Interface mutations in a minibinder against a Pseudonocardiaceae helix-turn-helix transcriptional regulator

Target sequence: MRQDPPVRSYAVTHPAGTIVPPQPPGWHQVLLTTTGAMTLELPDGSWFVPPGAAVEVPAGVPHRVRAVATVRLRTLYLRGARPGPARVVRVVPLLRELLLAAVARAPLYPDDDRAAAALLDLTERELAAATTMTPLLLTLPTDPAARRVAERILAAPGDPAGVDALCRGCGAGRRTVERRFREGTGLGVAAWRRRARLVAALAELADGRPLAGVAHAAGYATPSAFGAMVKAELGSSPGALVRAP

Starting binder sequence: SVLDKLLKAYREGDKLMEAFAKAINKSKDEDEKQRMAKIYFDFQDLTEEELKEKIEEVLKSEDKDALEKVAEAVN

In silico complex, binder last:
Amino acid sequence: MRQDPPVRSYAVTHPAGTIVPPQPPGWHQVLLTTTGAMTLELPDGSWFVPPGAAVEVPAGVPHRVRAVATVRLRTLYLRGARPGPARVVRVVPLLRELLLAAVARAPLYPDDDRAAAALLDLTERELAAATTMTPLLLTLPTDPAARRVAERILAAPGDPAGVDALCRGCGAGRRTVERRFREGTGLGVAAWRRRARLVAALAELADGRPLAGVAHAAGYATPSAFGAMVKAELGSSPGALVRAP
Amino acid sequence: SVLDKLLKAYREGDKLMEAFAKAINKSKDEDEKQRMAKIYFDFQDLTEEELKEKIEEVLKSEDKDALEKVAEAVN
Repeated sequence: MRQDPPVRSYAVTHPAGTIVPPQPPGWHQVLLTTTGAMTLELPDGSWFVPPGAAVEVPAGVPHRVRAVATVRLRTLYLRGARPGPARVVRVVPLLRELLLAAVARAPLYPDDDRAAAALLDLTERELAAATTMTPLLLTLPTDPAARRVAERILAAPGDPAGVDALCRGCGAGRRTVERRFREGTGLGVAAWRRRARLVAALAELADGRPLAGVAHAAGYATPSAFGAMVKAELGSSPGALVRAP
Repeated sequence: SVLDKLLKAYREGDKLMEAFAKAINKSKDEDEKQRMAKIYFDFQDLTEEELKEKIEEVLKSEDKDALEKVAEAVN
């Protein structure tokens, strides 16, 4: 019976709204987005993944990757533990070509193939040197009272309730909650809720909902106002998020 | 047959892998999702001949029902 290779890959196109199936335990994953856009959701927050960026997920790290638009993925799987957290990385031209080459040539057997070993070594060195992308799309607060308010917001992001109402029964007064939100996320409650509405809107756009309906549900009077906000926060218009580059 | 349906989806571009993603996303049973995700992973970067062998192996295993759910998701 043939032994499983230490490096595997796949190339796939997923429609908007797809949650990318996770890798099994013991595998490190690198997902290159050649077209489209995704979100990376971690226990402590979420990240926007623009076209041409990559997602790196060490073995055993809880995560969810969701297509915001139709995505073309080139995924490299590496057996074994790798150091570091899950992250979104900026992919410079050399790293892009190394990832594409590794994906195209997998399965790789570096112990039996010197060219495969060299390719993998360079790819891992370029990954280790790669810049981690910031900012996070939405950072979750760590404080228990602030976290309960954040969870209320996420359950119904479009709810028009004021901040005072959101804070009732969370275990702390409004001023304390505001402070703890800023300490944990860098945002006050209102600003954080605006960002949460944007995250919810991205999921609805990924599901194919019309832009006007998405804008209204996110609390914007017009699609144009929503579009300006998306561009200010994410660097791309809603239209650009659903088109291949 | 299940085998024939899955091989046809494989030959039609991304249809097989899309069926896996669809079935996994739709499932409400965490054990079922994990089993389908493992099969999804095991089926990647294979030749058609290797894929046929893997499908036949899974269809004789305790994971047959998971693969049948994926086959139902093929259009």

The target was a helix-turn-helix transcriptional regulator from Pseudonocardiaceae, and the binder was a helical protein of 75 residues. All structures and binding effects described here were inferred by computation, not observed experimentally.

The site comprised a target strand running from Arg8 to His14, the proline-rich loop that follows it, and nearby Trp27, Tyr77 and Pro107. From the binder's second helix, Asp14 hydrogen-bonded to target Thr13, Ala21 and Ile24 rested against target Pro21, and Asn25 bonded to the backbone of target Ile19. From the third helix, Ala37 met target Pro22, Tyr40 met target Tyr10 and Pro21, and Phe41 lay among target Arg8, Pro24, Trp27 and Tyr77. In the following binder loop, Gln44 and Asp45 both engaged target Arg8. Each round was made from, and compared with, the best design up to that point, termed the baseline.

In round 1, D14E and F41W in the binder together strengthened predicted binding. Glu14 kept the aspartate's hydrogen bonds to the side chain and backbone of target Thr13 and its contact with Val12, while adding packing against Thr13. Trp41 retained the phenylalanine's target partners and also reached Gln23, although the backbone of binder Asp42 lost its hydrogen bond to target Arg8. Both larger side chains may have filled the interface better with similar chemistry, but their contributions could not be separated. Both mutations entered the baseline.

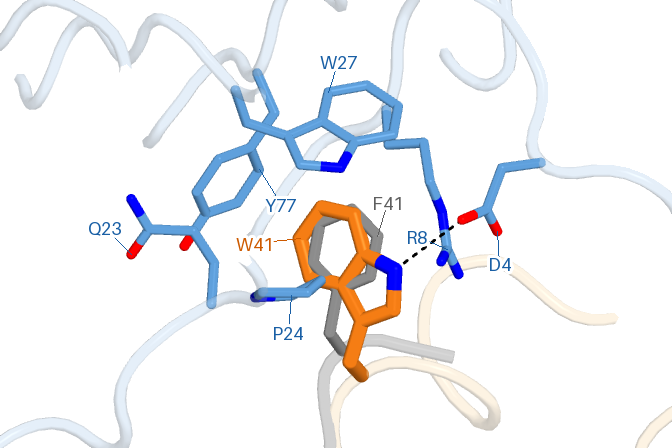
F41W with target Arg8, Gln23, Pro24, Trp27 and Tyr77, showing the old side chain in gray, the new one in orange and target residues in blue. Each close-up shows one of several predicted models, with close polar atoms joined by dashes; the text counts only contacts that most of the models share.

In round 2, the predicted outcome of Q44E for engagement of the target was a loss. Binder Gln44 had lain against target Tyr10 and bonded through its own backbone to Arg8. Glu44 touched both residues but lacked that hydrogen bond. A second negative charge beside binder Asp45 may have been unfavorable, particularly as it formed no salt bridge with the arginine. Gln44 was retained.

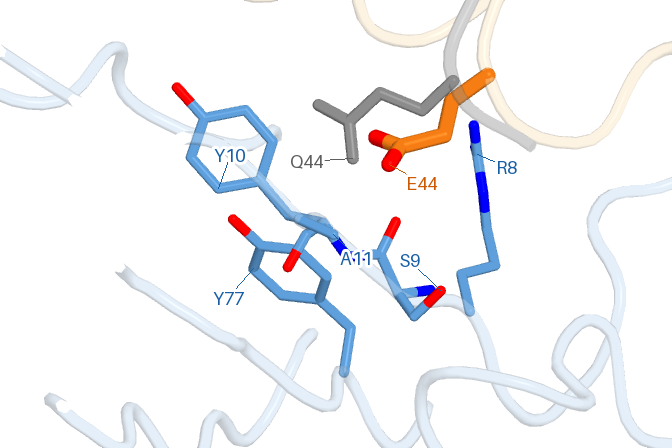
Q44E with target Arg8, Ser9, Tyr10, Ala11 and Tyr77.

In round 3, A21L and L46Y appeared to leave the modelled binder much worse at binding the target. Leu21 extended beyond the alanine's partner, target Pro21, to Val12 and His14, and Tyr46 in the binder loop settled against target Arg2, which the leucine had only grazed. Binder Asp45, however, lost its hydrogen bond to the backbone of target Ser9. The added bulk may have shifted how the binder sat on the strand. Neither mutation was kept.

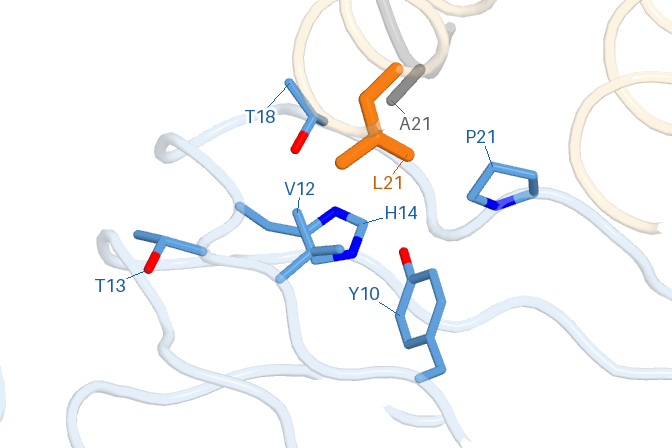
A21L with target Tyr10, Val12, His14, Thr18 and Pro21.

Benchmarked against the baseline, the E14F variant of round 4 ranked far lower for predicted binding. It could not be placed reliably on the target, so its contacts were unknown. Phenylalanine cannot reproduce the hydrogen bonds that the glutamate side chain made with target Thr13, which suggested that this part of the strand needed a polar partner.

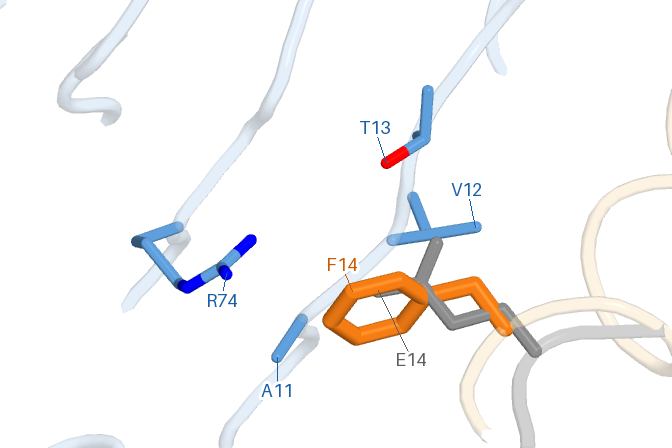
E14F with target Ala11, Val12, Thr13 and Arg74.

Round 5 combined W41G and Q44F, which seemed to hurt predicted binding severely. No dependable bound arrangement emerged. Glycine removed the binder ring that had contacted target Arg8, Gln23, Pro24, Trp27 and Tyr77, and it may also have loosened the third helix. Phenylalanine simultaneously replaced a polar side chain beside target Tyr10, so the loss could not be assigned to either mutation alone.

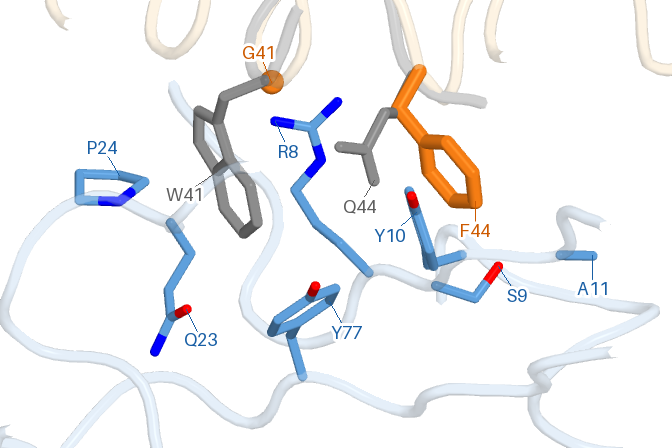
W41G and Q44F, laid onto the earlier design's pose, with target Arg8, Tyr10, Gln23, Pro24 and Tyr77.

In round 6, the computed outcome of E18F for target engagement was a large loss. Glu18, on the binder's second helix, had only brushed target Val12, Thr13 and Pro15, and the position of the variant on the target was uncertain. Those marginal contacts did not explain so large an effect.

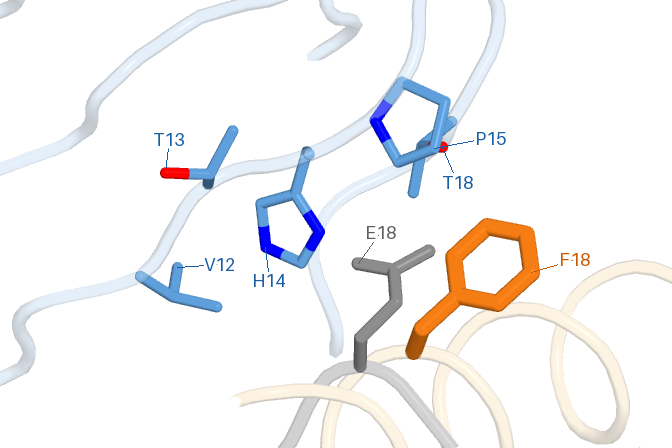
E18F with target Val12, Thr13, His14, Pro15 and Thr18.

In round 7, A37F and W41D appeared to make the binder much poorer at binding in the model, which gave no trustworthy complex. Binder Ala37 had sat against target Pro22, where a phenyl ring may not have fitted. Aspartate at binder position 41 offered a short, charged side chain to a patch lined largely by proline and aromatic rings. Either change could have been responsible, and both were discarded.

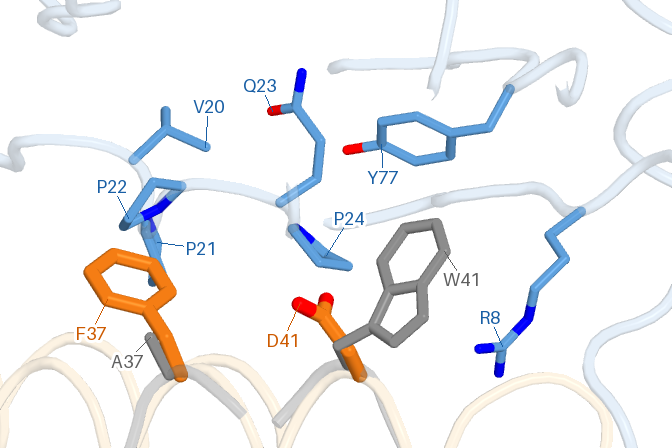
A37F and W41D, laid onto the earlier design's pose, with target Arg8, Pro21, Pro22, Pro24 and Tyr77.

Compared with the baseline, the E18Y variant of round 8 ranked lower for predicted binding. Tyr18 made a definite contact with target Pro15, which the glutamate had scarcely reached, yet this brought no net benefit. Both aromatic residues tried here thus fared worse than glutamate. A flexible, charged side chain may better suit this rim position, although the contacts did not establish a cause.

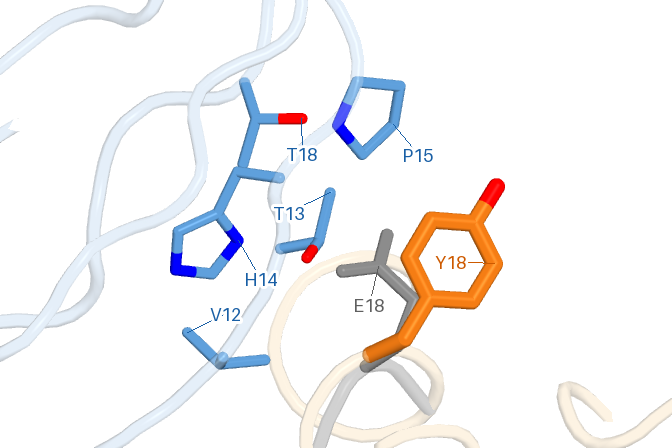
E18Y with target Val12, Thr13, His14, Pro15 and Thr18.

Round 9 paired E14Y with Y40F, which seemed to harm computed binding greatly. Tyr14 lay against target Ala11, giving up the glutamate's packing on Val12 and Thr13 and its hydrogen bonds to Thr13. Phe40 still touched target Tyr10 but had no hydroxyl to bond with it and no longer met Pro21. A new hydrogen bond from the backbone of binder Asp45 to target Arg2 did not compensate. The result was consistent with a need for polar contacts at binder position 14, though Y40F may have contributed.

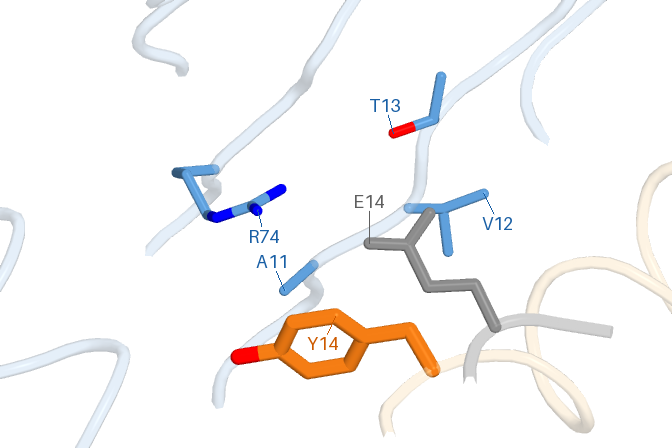
E14Y with target Ala11, Val12, Thr13 and Arg74.

In round 10, E14M in the binder sharply weakened predicted binding, and no reliable binding geometry was obtained. Methionine resembles glutamate in being long and unbranched but lacks the carboxylate that bonded to target Thr13. Missing hydrogen bonds therefore offered a better common explanation for the losses at binder position 14 than aromatic bulk alone.

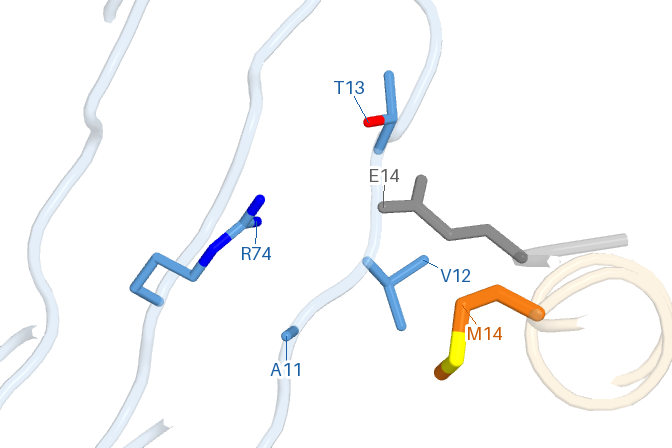
E14M with target Ala11, Val12, Thr13 and Arg74.

In round 11, the outcome of W41H was a large loss in predicted engagement. His41 preserved the hydrogen bond from its backbone to target Arg8, but its side chain touched only Pro24, whereas the tryptophan had also packed against Arg8, Gln23, Trp27 and Tyr77. The smaller, more polar ring apparently could not span this patch.

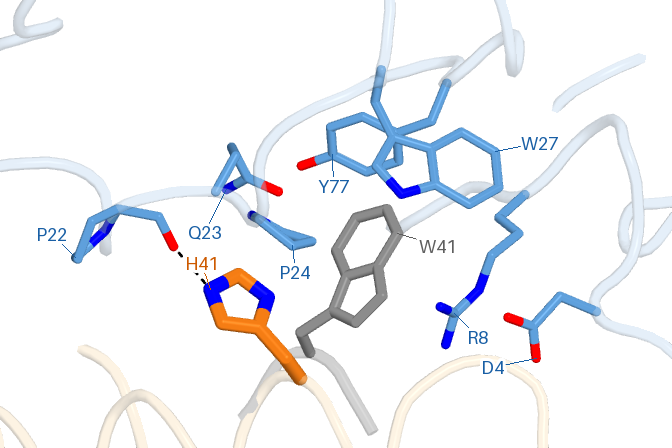
W41H with target Arg8, Gln23, Pro24, Trp27 and Tyr77.

In round 12, W41Q appeared to leave the modelled binder far less able to bind, with no well-defined placement on the target. Glutamine can donate a hydrogen bond, as tryptophan can, but has no broad nonpolar face to lay against target Pro24, Trp27 and Tyr77. This pointed to packing surface as the tryptophan's main contribution.

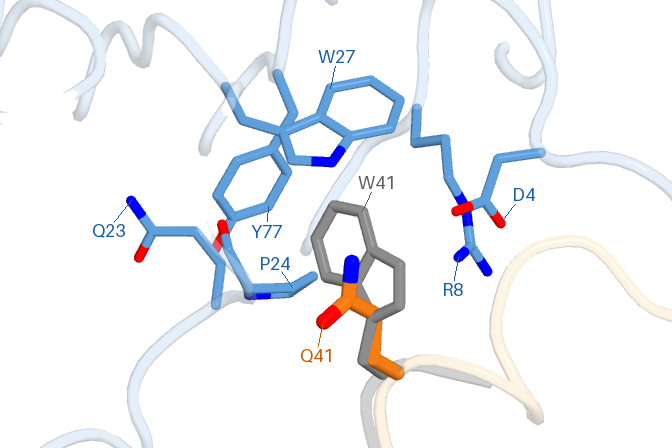
W41Q, laid onto the earlier design's pose, with target Arg8, Gln23, Pro24, Trp27 and Tyr77.

Set against the baseline, the round 13 variant carrying M17G and N25E ranked much lower for computed binding. Its bound structure remained unresolved. Glycine removed the binder side chain that had covered target Val12 and may have destabilized the second helix. Glutamate, longer than asparagine and lacking its amide donor, may have been unable to keep the bond to the backbone of target Ile19. The two effects were not separable, and the baseline still carried only D14E and F41W.

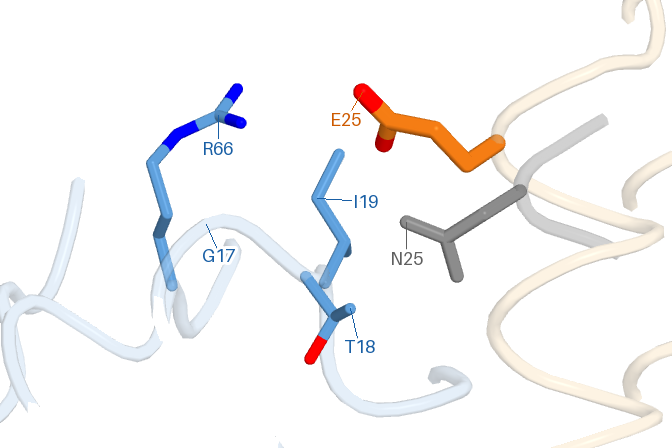
N25E with target Gly17, Thr18, Ile19 and Arg66.

Round 14 introduced Y40Q, which seemed to help predicted binding. Like the tyrosine, Gln40 hydrogen-bonded to target Tyr10 and lay against Pro21. It did not pack against Tyr10, but binder Met17 now did, and binder Glu50 gained contact with target Met1. The slimmer polar side chain may have let its neighbors settle more closely around the target ring. Y40Q was added to the baseline.

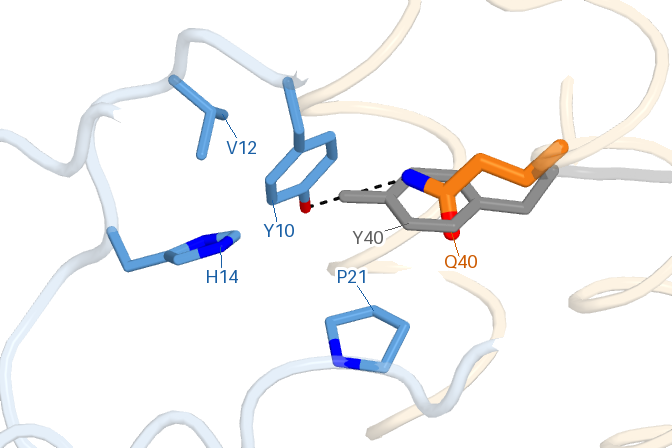
Y40Q with target Tyr10, Val12, His14 and Pro21.

In round 15, N25L in the binder greatly weakened expected binding. Asn25 had touched target Thr18 and Ile19 and bonded to the Ile19 backbone, whereas the similarly sized leucine touched only Thr18. Binder Ala21 and Gln40 also lost contact with target Pro21, as did binder Met17 with target Tyr10, while binder Glu50 gained a salt bridge to target Arg2. The spread of these changes suggested that the asparagine's amide helped hold the binder in register with the target loop.

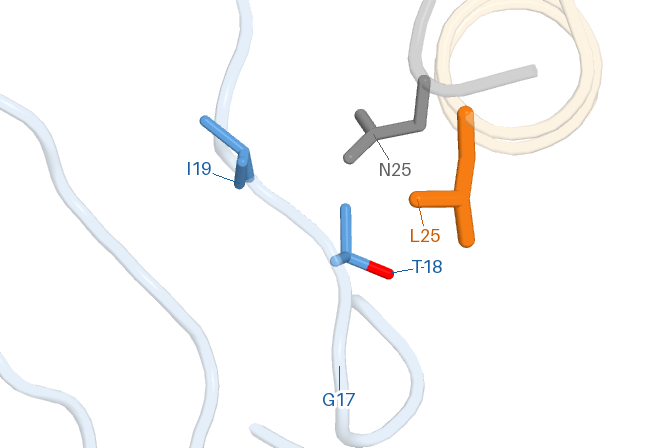
N25L with target Gly17, Thr18 and Ile19.

In round 16, the predicted outcome of W41N with A66I was a large loss of engagement. Asn41 added a side-chain hydrogen bond to target Arg8 but, of the tryptophan's packing partners, kept only Pro24. Target Tyr10 lost its contact with binder Met17 and its bond to Gln40, and the backbone of binder Gln44 released target Arg8, although binder Glu50 again paired with target Arg2. Position 66, on the binder's fifth helix, made no persistent target contact as either residue. W41N was thus the likelier cause, though an effect of A66I on the fold was not excluded.

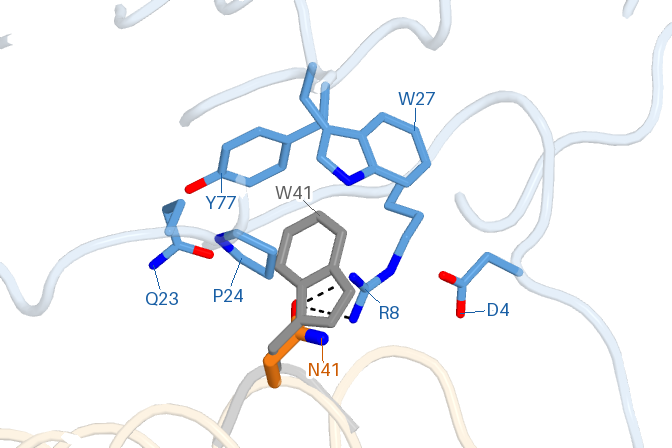
W41N with target Arg8, Gln23, Pro24, Trp27 and Tyr77.

In round 17, K54W appeared to leave the modelled binder about as good at binding as before. On the binder's fourth helix, Lys54 had touched target Met1, and Trp54 reached Arg2 as well. New hydrogen bonds joined binder Trp41 to target Asp4 and the backbone of binder Gln44 to target Arg2, while binder Asp42 replaced Glu50 against Met1. These additions all involved the target's N-terminal segment, which may be too mobile to reward extra contacts. The baseline kept Lys54.

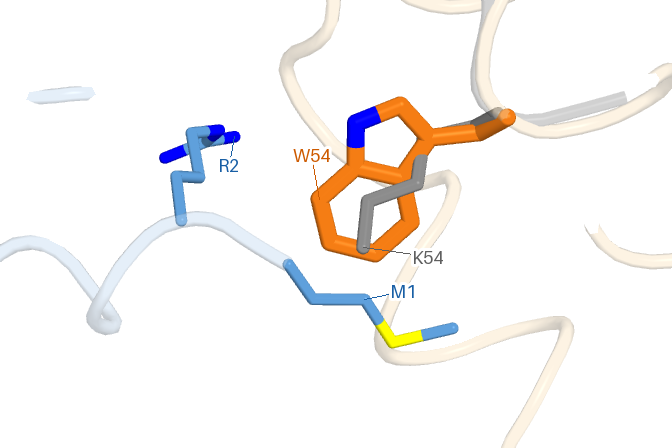
K54W with target Met1 and Arg2.

Benchmarked against the baseline, the D45N variant of round 18 ranked higher for predicted binding. Asn45 gave up the aspartate's salt bridge and packing with target Arg8, kept the hydrogen bonds to the backbone and side chain of Ser9, and lay against Ala106 as well as Pro107. The bonds from binder Gln40 to target Tyr10 and from the binder Gln44 backbone to target Arg8 also disappeared, so the contacts alone did not account for the gain. One possibility was that a neutral amide cost less to shield from water than a carboxylate. D45N was retained.

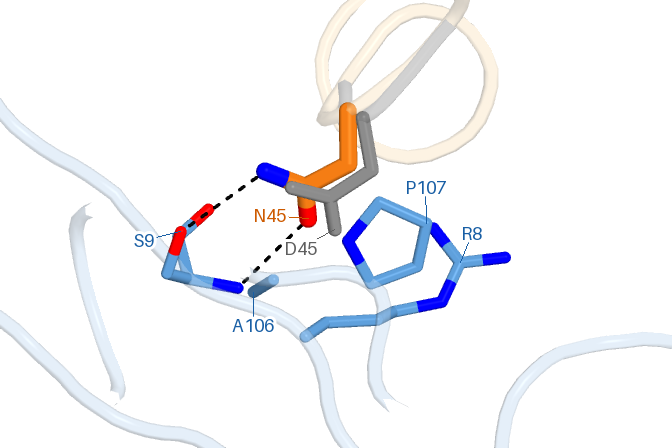
D45N with target Arg8, Ser9, Ala106 and Pro107.

The best design of the series carried D14E, Y40Q, F41W and D45N. It ranked far above the starting binder for predicted binding, and its interface was modelled with confidence.

Final binder sequence: SVLDKLLKAYREGEKLMEAFAKAINKSKDEDEKQRMAKIQWDFQNLTEEELKEKIEEVLKSEDKDALEKVAEAVN

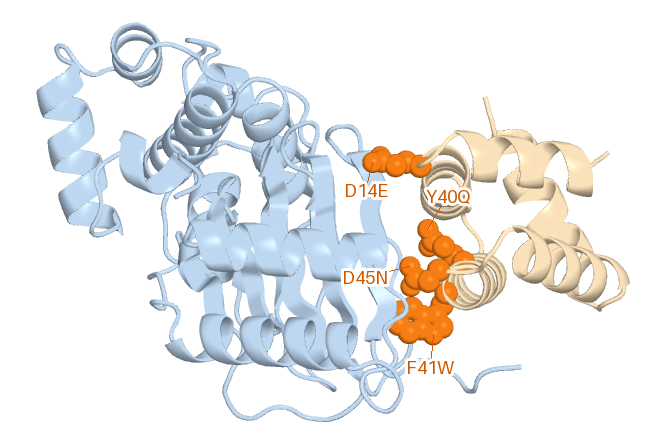
The whole final complex, with the target in pale blue, the binder in pale orange and the side chains that differ from the start as orange spheres.

Overall, the predictions favored a binder that combined a large aromatic anchor with polar side chains bonded to the target's backbone. The anchor was binder Trp41, spread across target Arg8, Gln23, Pro24, Trp27 and Tyr77. Binder position 14 favored a carboxylate, with the final glutamate bonding to target Thr13, packing against Ala11 and Val12, and forming a salt bridge with Arg74. Asparagine was preferred at binder position 25, facing target Ile19, and at position 45, facing target Ser9, while glutamine outranked tyrosine at position 40, beside target Pro21. Binder Met17 covered target Tyr10 and Val12, and binder Ala21, Ile24 and Ala37 supplied nonpolar packing along target Pro21 and Pro22.

The predictions disfavored smaller polar residues at binder position 41, hydrophobic replacements at 14 and 25, aromatic rings at 18 and glutamate at 44. Enlarging binder Ala21 or Ala37 and removing the Met17 side chain also accompanied large losses, although each was tested only alongside another mutation. Extra contacts with the target's N-terminal segment brought no evident gain in predicted binding.